# Reworking a Nanobody's Contacts with a Phosphopantetheinyl Transferase Domain

The target was a 4'-phosphopantetheinyl transferase domain-containing protein from the fungus *Daldinia*. Enzymes of this family move the phosphopantetheine arm of coenzyme A onto carrier proteins. The binder was a nanobody, a single antibody domain that meets its target mainly through three loops, CDR1 to CDR3. Every structure and every verdict on binding below was calculated; none was measured at the bench.

Target sequence: MTPLRKFPFSFGVGTDICRIPRIYKFLTKDRGVKFVRRVLTQEEINAVRASSRVLEPVFIESSKPSNVNDEKEDPAILDAARFMAGRWAAKEAVIKACNIYRVTFHDIIITYEHQLAKSLRSKGSPSHPIADQNPSSSDSQEIEKPRQTSPPVAIIKGHGAEDMYGRLSISHDGDYAVATCVTFWGEPGS

Starting nanobody: QVQLQESGGGLVQAGGSLRLSCTYSGQTSFNMAVGWFRQAPGKERETVATILVRDGSTQYADAVKGRFTISRDNAKDTVYLEMNSLKPEDTAVYYCASLSVFIGTVTVKNWGQGTQVTVSS

Residues were numbered sequentially along each chain. The site on the target combined two helical stretches (Glu43 to Ala47 and Glu113 to Arg121), strand residues such as Ile109, Ile155 and Tyr165, and a loop running through Glu162 and Asp163. Greasy patches therefore sat close to acidic side chains.

In each trial, a mutant was compared with the parent, the best design up to that point.

## 1. Gly104 to Leu

This replacement was in CDR3. The model could not place the starting nanobody reliably, so the contacts of Gly104 were unknown.

Summary for Gly104 to Leu: a predicted improvement, and the mutant became the parent. Leu104 lay against the target's Glu43 and Asn46, and its backbone hydrogen-bonded to Glu43. Glycine has no side chain to offer, so the added nonpolar surface probably helped.

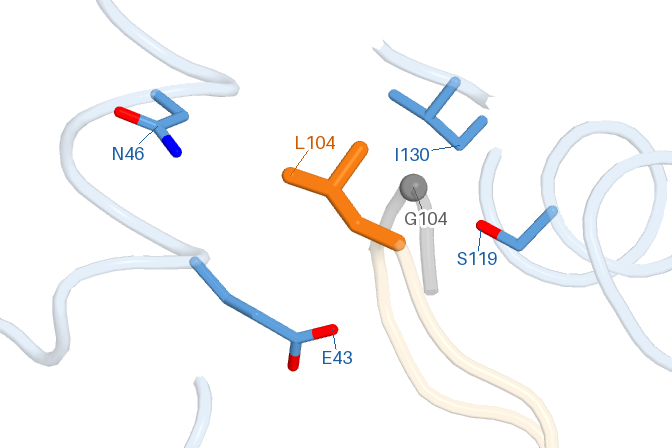
Close-up of Gly104 to Leu, with the old side chain in gray, the new one in orange and target residues Glu43, Asn46, Ser119 and Ile130 in blue. Dashes in these pictures mark polar contacts in a single prediction; some don't hold up in repeat predictions, and the text doesn't count them.

## 2. Ser57 to Phe

Ser57, in CDR2, rested against the target's Ala117.

The Ser57 to Phe mutant was assessed here, and its predicted binding was weaker than the parent's. The parent was kept. The model no longer gave a dependable placement, so no new contacts could be read. A bulky aromatic ring may simply have been too large for a spot that held a small serine.

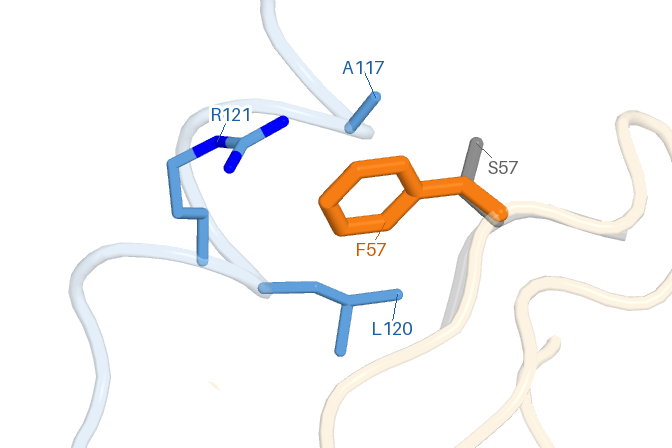
Close-up of Ser57 to Phe, with target residues Ala117, Leu120 and Arg121.

## 3. Asp55 to Val

Asp55, also in CDR2, made only slight contact with the target's Ala117.

Asp55 to Val appeared, by prediction, to improve binding to the target by a large margin, and the mutant became the parent. Val55 settled against the target's Glu113. Elsewhere, the side chain of Ser29 hydrogen-bonded to the backbone of Asp163, Leu52 met Leu120, and Arg54 exchanged a salt bridge with Glu113 for a hydrogen bond to Tyr165. Phe102 and Ile103 each lost one contact, with Asp163 and Gln115 respectively. Removing a negative charge from beside an acidic residue is a likely reason for the gain.

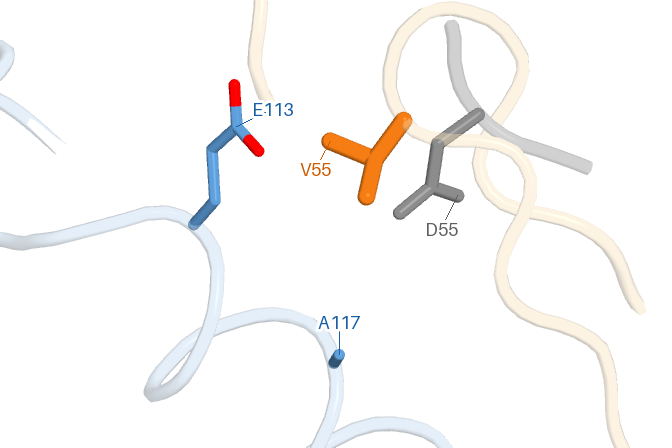
Close-up of Asp55 to Val, with target residues Glu113 and Ala117.

## 4. Leu104 to Gly

This replacement restored the original glycine, now with Val55 present. In the parent, Leu104 lay against Glu43 and Asn46 and held Glu43 through its backbone.

Leu104 to Gly appeared detrimental to predicted binding, and the parent stayed. The nanobody shifted on the target. The backbone of Gly104 bonded to Ser119 instead, while the backbone bond from Ile103 to that same residue disappeared. Loss of the leucine's nonpolar surface probably contributed, in keeping with the first trial.

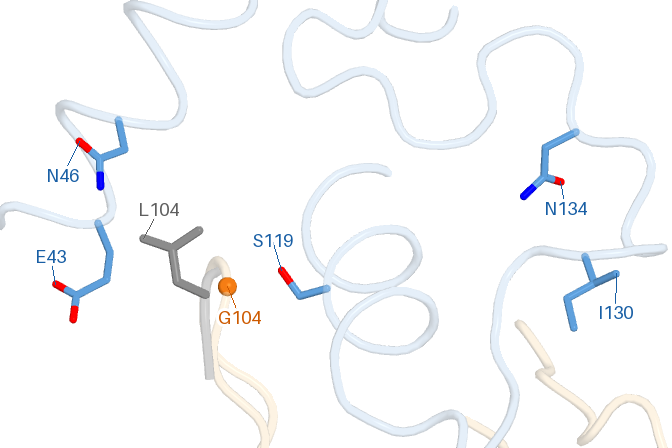
Close-up of Leu104 to Gly, with target residues Glu43, Asn46, Ser119, Ile130 and Asn134.

## 5. Ser29 to Thr

Ser29, in CDR1, touched the target's Asp163, and its side chain hydrogen-bonded to that residue's backbone.

Ser29 to Thr was predicted to be unfavorable for binding, so the parent was retained. Thr29 only grazed Asp163 and Tyr165, and the side-chain bond was gone, although the backbone of Gln1 gained one to Glu162. Threonine keeps the hydroxyl, so its extra methyl group may have been what crowded the contact.

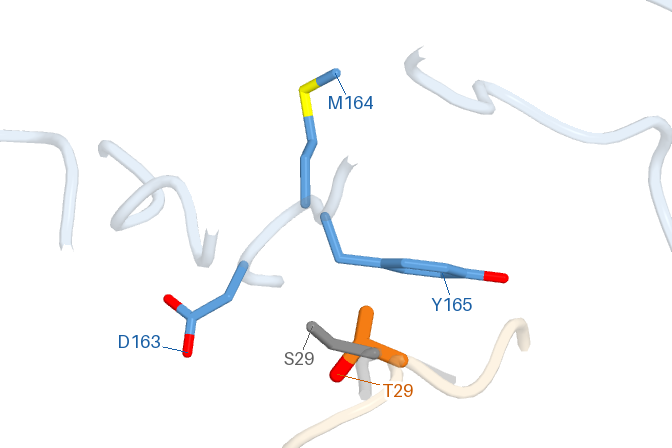
Close-up of Ser29 to Thr, with target residues Asp163, Met164 and Tyr165.

## 6. Leu99 to Met

Leu99, in CDR3, sat at the edge of the interface, just reaching the target's Pro126.

The nanobody carrying Leu99 to Met was predicted to match the parent in binding the target, and the parent was left unchanged. Met99 made fuller contact with Pro126. Both side chains are nonpolar and similar in size, which may be why the exchange mattered so little.

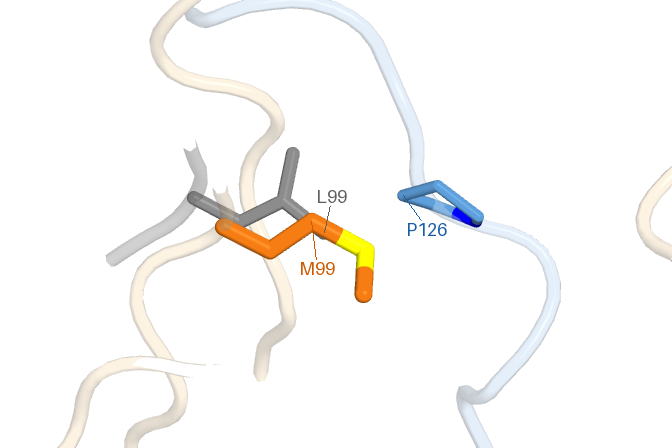
Close-up of Leu99 to Met, with target residue Pro126.

## 7. Thr50 to Phe

Thr50, in CDR2, rested against the target's Leu120.

Summary for Thr50 to Phe: a large predicted setback, with the parent retained. No reliable placement emerged for the mutant. Although phenylalanine and Leu120 are both nonpolar, the ring is much bigger than threonine and may not have fitted between the two proteins.

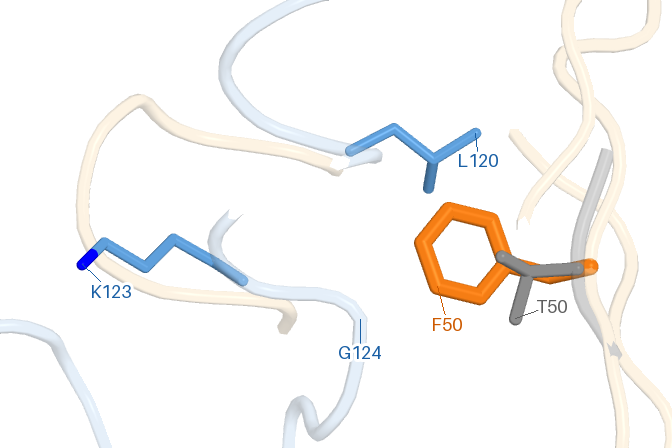
Close-up of Thr50 to Phe, with the mutant laid onto the earlier design's pose and target residues Leu120, Lys123 and Gly124 drawn.

## 8. Ile103 to Lys

Ile103, in CDR3, touched the target's Glu43, Glu44, Ala47, Ile109 and Thr111, and its backbone hydrogen-bonded to Ser119.

The Ile103 to Lys mutant was assessed here, and its predicted binding was far weaker than the parent's. The parent stayed in place. The model lost its firm placement of the nanobody. Lysine might have paired with the nearby glutamates, but putting a charged group among residues such as Ala47 and Ile109 was probably costly.

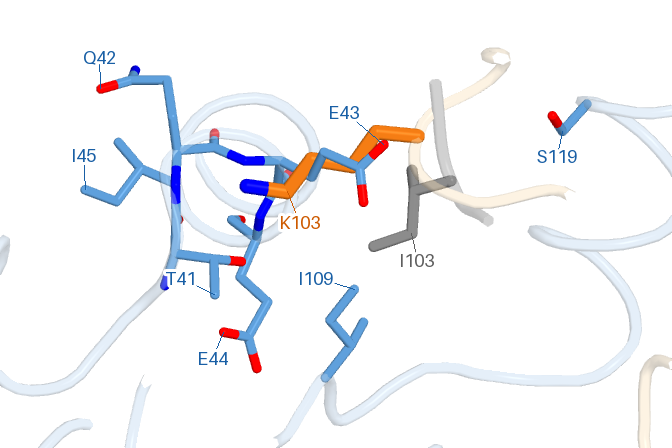
Close-up of Ile103 to Lys, with the mutant laid onto the earlier design's pose and target residues Thr41, Gln42, Glu43, Glu44, Ile45, Ile109 and Ser119 drawn.

## 9. Asn31 to Ser

Asn31, in CDR1, lay against the target's Ile155 and hydrogen-bonded to Asp163.

Asn31 to Ser appeared, in the model, to impair binding to the target severely, and the parent was kept. No trustworthy contacts remained to describe. Serine is polar but shorter, so it may not have reached both partners.

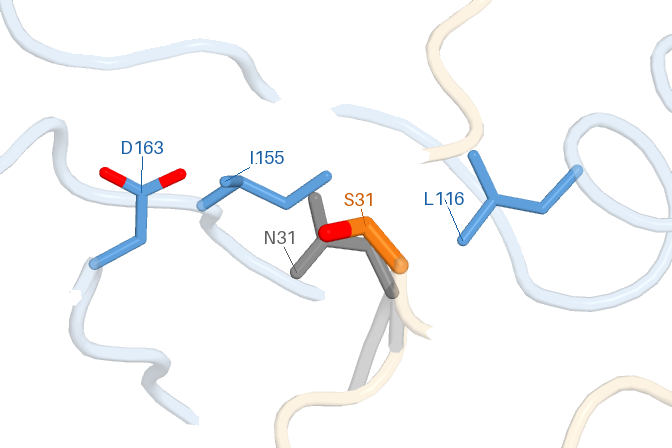
Close-up of Asn31 to Ser, with target residues Leu116, Ile155 and Asp163.

## 10. Ser29 to Asn

Ser29 came up again, with its contact and side-chain bond at Asp163.

Ser29 to Asn appeared strongly detrimental to predicted binding, and the parent did not change. Asn29 bonded to the backbone of Met164 and lay against Tyr165, while the backbone of Gln1 gained a bond to Glu162. The nanobody's Arg54 lost both its contact and its hydrogen bond with Tyr165. The larger side chain may have crowded this corner, though the contacts do not fully account for so large a drop.

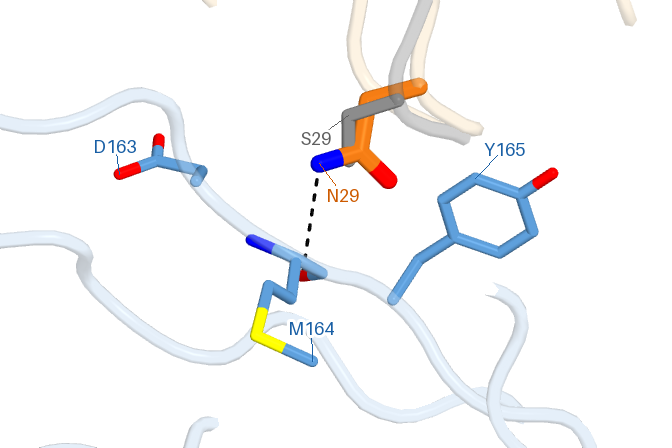
Close-up of Ser29 to Asn, with target residues Asp163, Met164 and Tyr165.

## 11. Asn31 to Gly

This replacement removed the side chain that met Ile155 and Asp163.

Asn31 to Gly was predicted to be highly unfavorable for binding, and the parent was retained. Again the model gave no dependable placement. Glycine can supply neither a side-chain hydrogen bond nor side-chain contact, which probably explains much of the loss.

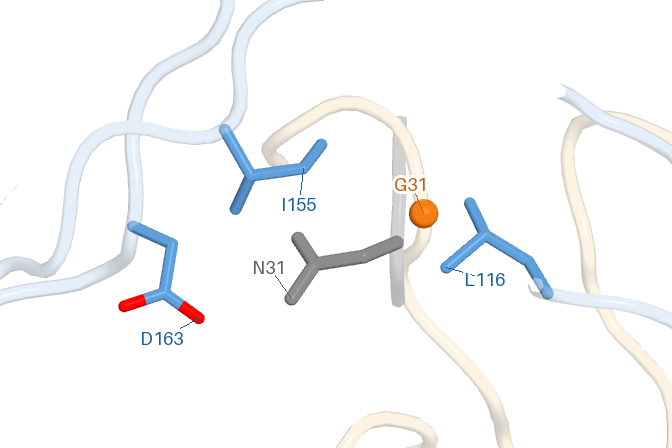
Close-up of Asn31 to Gly, with the mutant laid onto the earlier design's pose and target residues Leu116, Ile155 and Asp163 drawn.

## 12. Gln59 to Glu, Leu104 to Lys and Thr107 to Ser

Gln59, in CDR2, lay against the target's Arg121. Leu104 held Glu43 and Asn46, and Thr107, in CDR3, skimmed Pro126.

The nanobody carrying these three replacements was predicted to fall far short of the parent, which was kept. Glu59 still met Arg121 and added Leu120, but Lys104 only brushed Ser119, and Ser107 had no lasting contact. The clearest loss was at position 104, where the charged lysine may have suited the site poorly, but the trial could not separate the three effects.

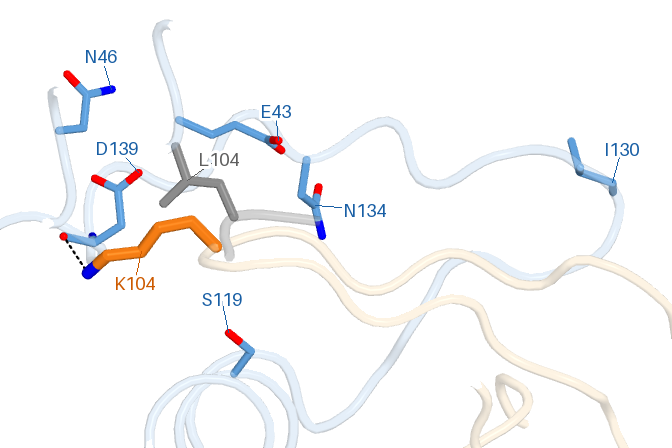
Close-up of Leu104 to Lys, with target residues Glu43, Asn46, Ser119, Ile130, Asn134 and Asp139.

## 13. Thr28 to Ile, Thr50 to Ser and Arg54 to Phe

Thr28, in CDR1, had no lasting contact. Thr50 rested against Leu120, and Arg54, in CDR2, touched and hydrogen-bonded to Tyr165.

Summary for this trio: a predicted improvement, and the mutant became the parent. Yet Ile28 and Phe54 only grazed Tyr165, Ser50 only grazed Leu120, and Ser29 lost its bond to the Asp163 backbone. The one gain was Gln59 meeting Leu120. These contacts do not explain the better result, and no single replacement could be credited.

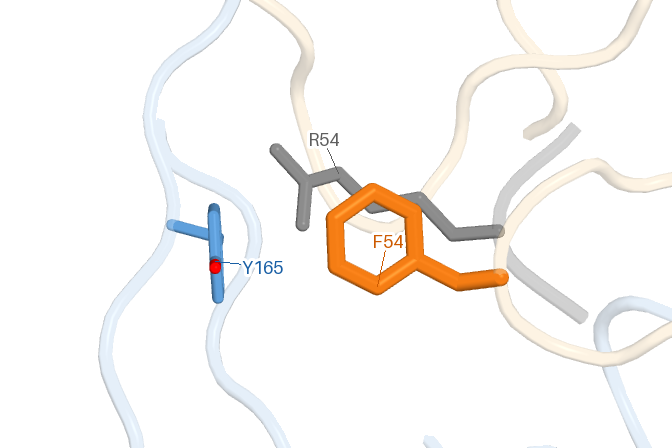
Close-up of Arg54 to Phe, with target residue Tyr165.

## 14. Ile28 to Val

Ile28 made glancing contact with the target's Tyr165.

The Ile28 to Val mutant was assessed here, and its predicted binding was on par with the parent's, so the parent stayed. Val28 grazed Tyr165 in the same way, while the nanobody's Phe37 and Val108 newly met Pro126. The two side chains are both nonpolar and differ little in size, which fits the neutral result.

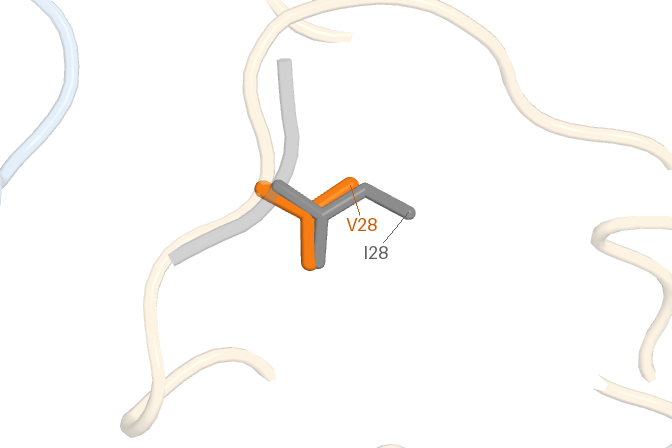
Close-up of Ile28 to Val, where no target residue was close enough to be drawn.

## 15. Ile28 to Tyr, Phe102 to Tyr and Val106 to Pro

Ile28 grazed Tyr165. In CDR3, Phe102 lay against the target's Ile109, Ile155 and Asp163 and bonded to Ser119 through its backbone, while Val106 met Lys123.

Together, these replacements appeared to impair predicted binding greatly, and the parent was kept. The nanobody shifted. Tyr28 merely skimmed Glu162, Tyr102 added Lys157 but lost the backbone bond, and Pro106 moved to Ser119 and Leu120. Ile103 lost Thr111, and Leu104 lost Asn46. Proline's rigidity may have disturbed the loop, though the three effects could not be separated.

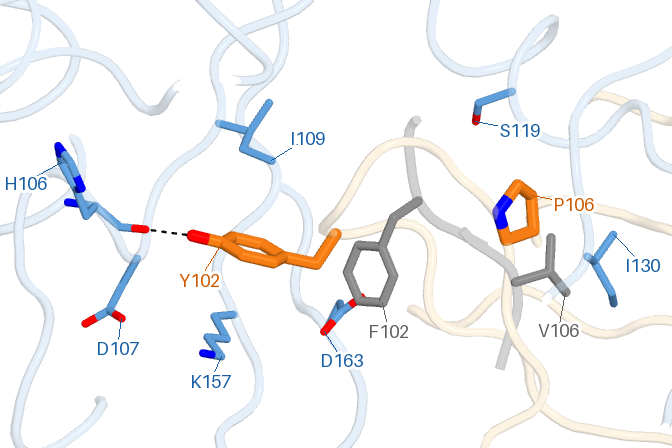
Close-up of Phe102 to Tyr and Val106 to Pro, with target residues His106, Asp107, Ile109, Ser119, Ile130, Lys157 and Asp163.

## 16. Leu52 to Val

Leu52, in CDR2, lay against the target's Leu116, Ala117 and Leu120.

Leu52 to Val appeared highly detrimental to predicted binding, and the parent remained. Val52 kept only Leu120. New contacts from Phe37 and Val106 to Pro126, and a hydrogen bond from Thr105 to Glu43, did not make up for it. The smaller side chain probably covered too little of the nonpolar patch.

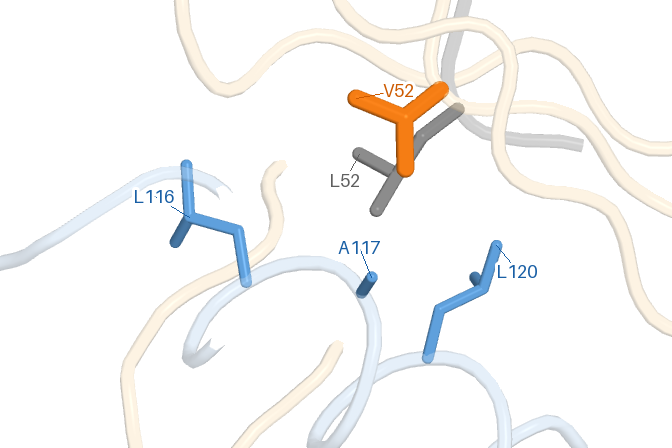
Close-up of Leu52 to Val, with target residues Leu116, Ala117 and Leu120.

## 17. Thr58 to Tyr, Val101 to Trp and Phe102 to His

Thr58, in CDR2, skimmed Leu120 and Arg121. Val101, in CDR3, rested against Leu116, and Phe102 held Ile109, Ile155, Asp163 and Ser119.

The combination was predicted to be very unfavorable for binding, so the parent was retained. The model could not place this mutant dependably. Two much larger side chains and a more polar ring at position 102 may all have disturbed the fit, but their shares are unknown.

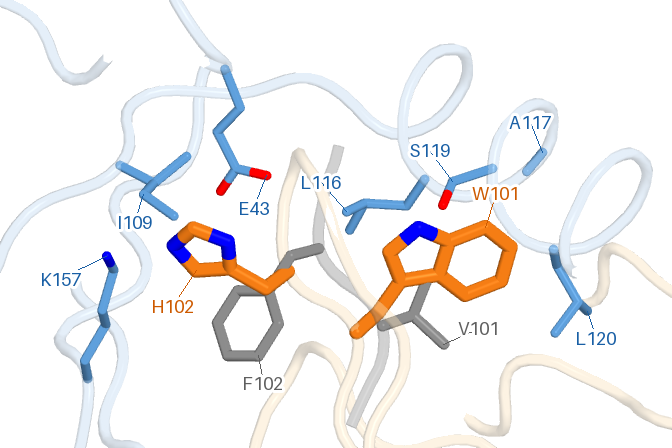
Close-up of Val101 to Trp and Phe102 to His, with the mutant laid onto the earlier design's pose and target residues Glu43, Ile109, Leu116, Ala117, Ser119, Leu120 and Lys157 drawn.

## 18. Phe30 to Trp, Asn31 to Thr and Phe102 to Ile

Phe30, in CDR1, lay against the target's Glu113, Leu116, Val153 and Tyr165. Asn31 held Ile155 and Asp163, and Phe102 kept the contacts already described.

The nanobody carrying all three was predicted to bind far less well than the parent, which stayed in place. Its placement was too uncertain to read new contacts. Changing the size or shape of three contacting side chains at once probably spoiled the fit, with no way to single one out.

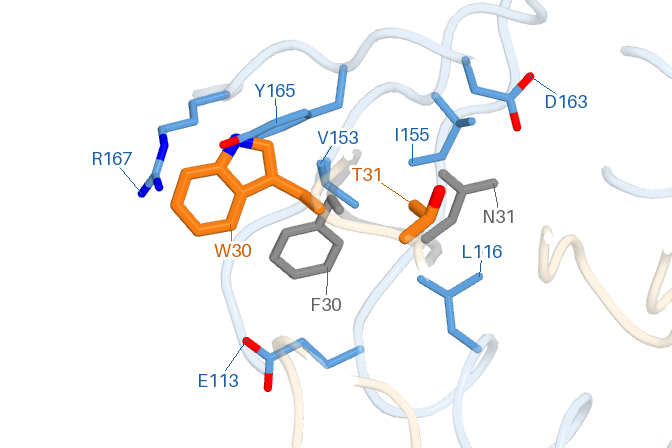
Close-up of Phe30 to Trp and Asn31 to Thr, with the mutant laid onto the earlier design's pose and target residues Glu113, Leu116, Val153, Ile155, Asp163, Tyr165 and Arg167 drawn.

## The best design and what this target wants

The overall best was the mutant from trial 13, which carried Ile28, Ser50, Phe54, Val55 and Leu104. It was predicted to bind far better than the starting nanobody, and the model placed it with confidence.

Best nanobody: QVQLQESGGGLVQAGGSLRLSCTYSGQISFNMAVGWFRQAPGKERETVASILVFVGSTQYADAVKGRFTISRDNAKDTVYLEMNSLKPEDTAVYYCASLSVFILTVTVKNWGQGTQVTVSS

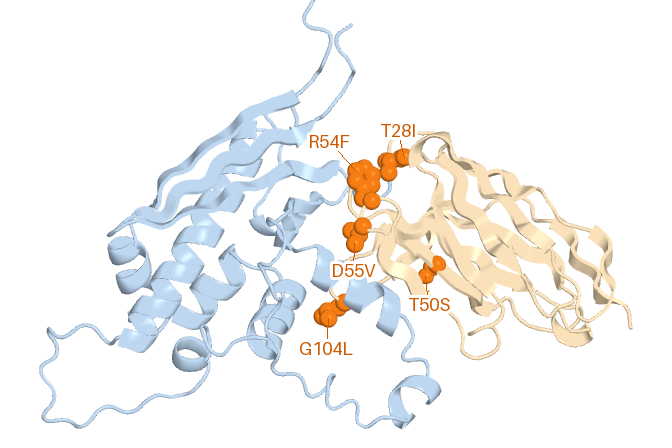
The whole complex, with the target in pale blue, the nanobody in pale orange and the side chains that differ from the start as orange spheres.

The predictions favored a nonpolar core in CDR3. Ile103 belonged among Glu43, Glu44, Ala47, Ile109 and Thr111, and lysine there was heavily penalized. Leucine was preferred to glycine at 104, and lysine fared badly there in a combination. Phe102 bridged Ile109 and Ile155, and every mutant that altered it fell far behind, though always with other changes present.

In CDR2, the predictions favored leucine at 52, long enough to cover Leu116, Ala117 and Leu120, and uncharged valine rather than aspartate at 55, beside Glu113. Positions 50 and 57 called for small side chains, since phenylalanine was disfavored at both.

In CDR1, asparagine at 31 served Ile155 and Asp163 together. Serine and glycine each failed there alone, and threonine failed in company. Serine was the best choice tested at 29, although its hydrogen bond was not essential, because the best design lacked it. Phe30 covered a broad patch, but its replacement was never tested alone.

Peripheral positions were more forgiving: leucine or methionine served at 99, and isoleucine or valine at 28. What the predictions advised against was bulk in tight places, charge in the greasy core, and acidic side chains facing Glu113.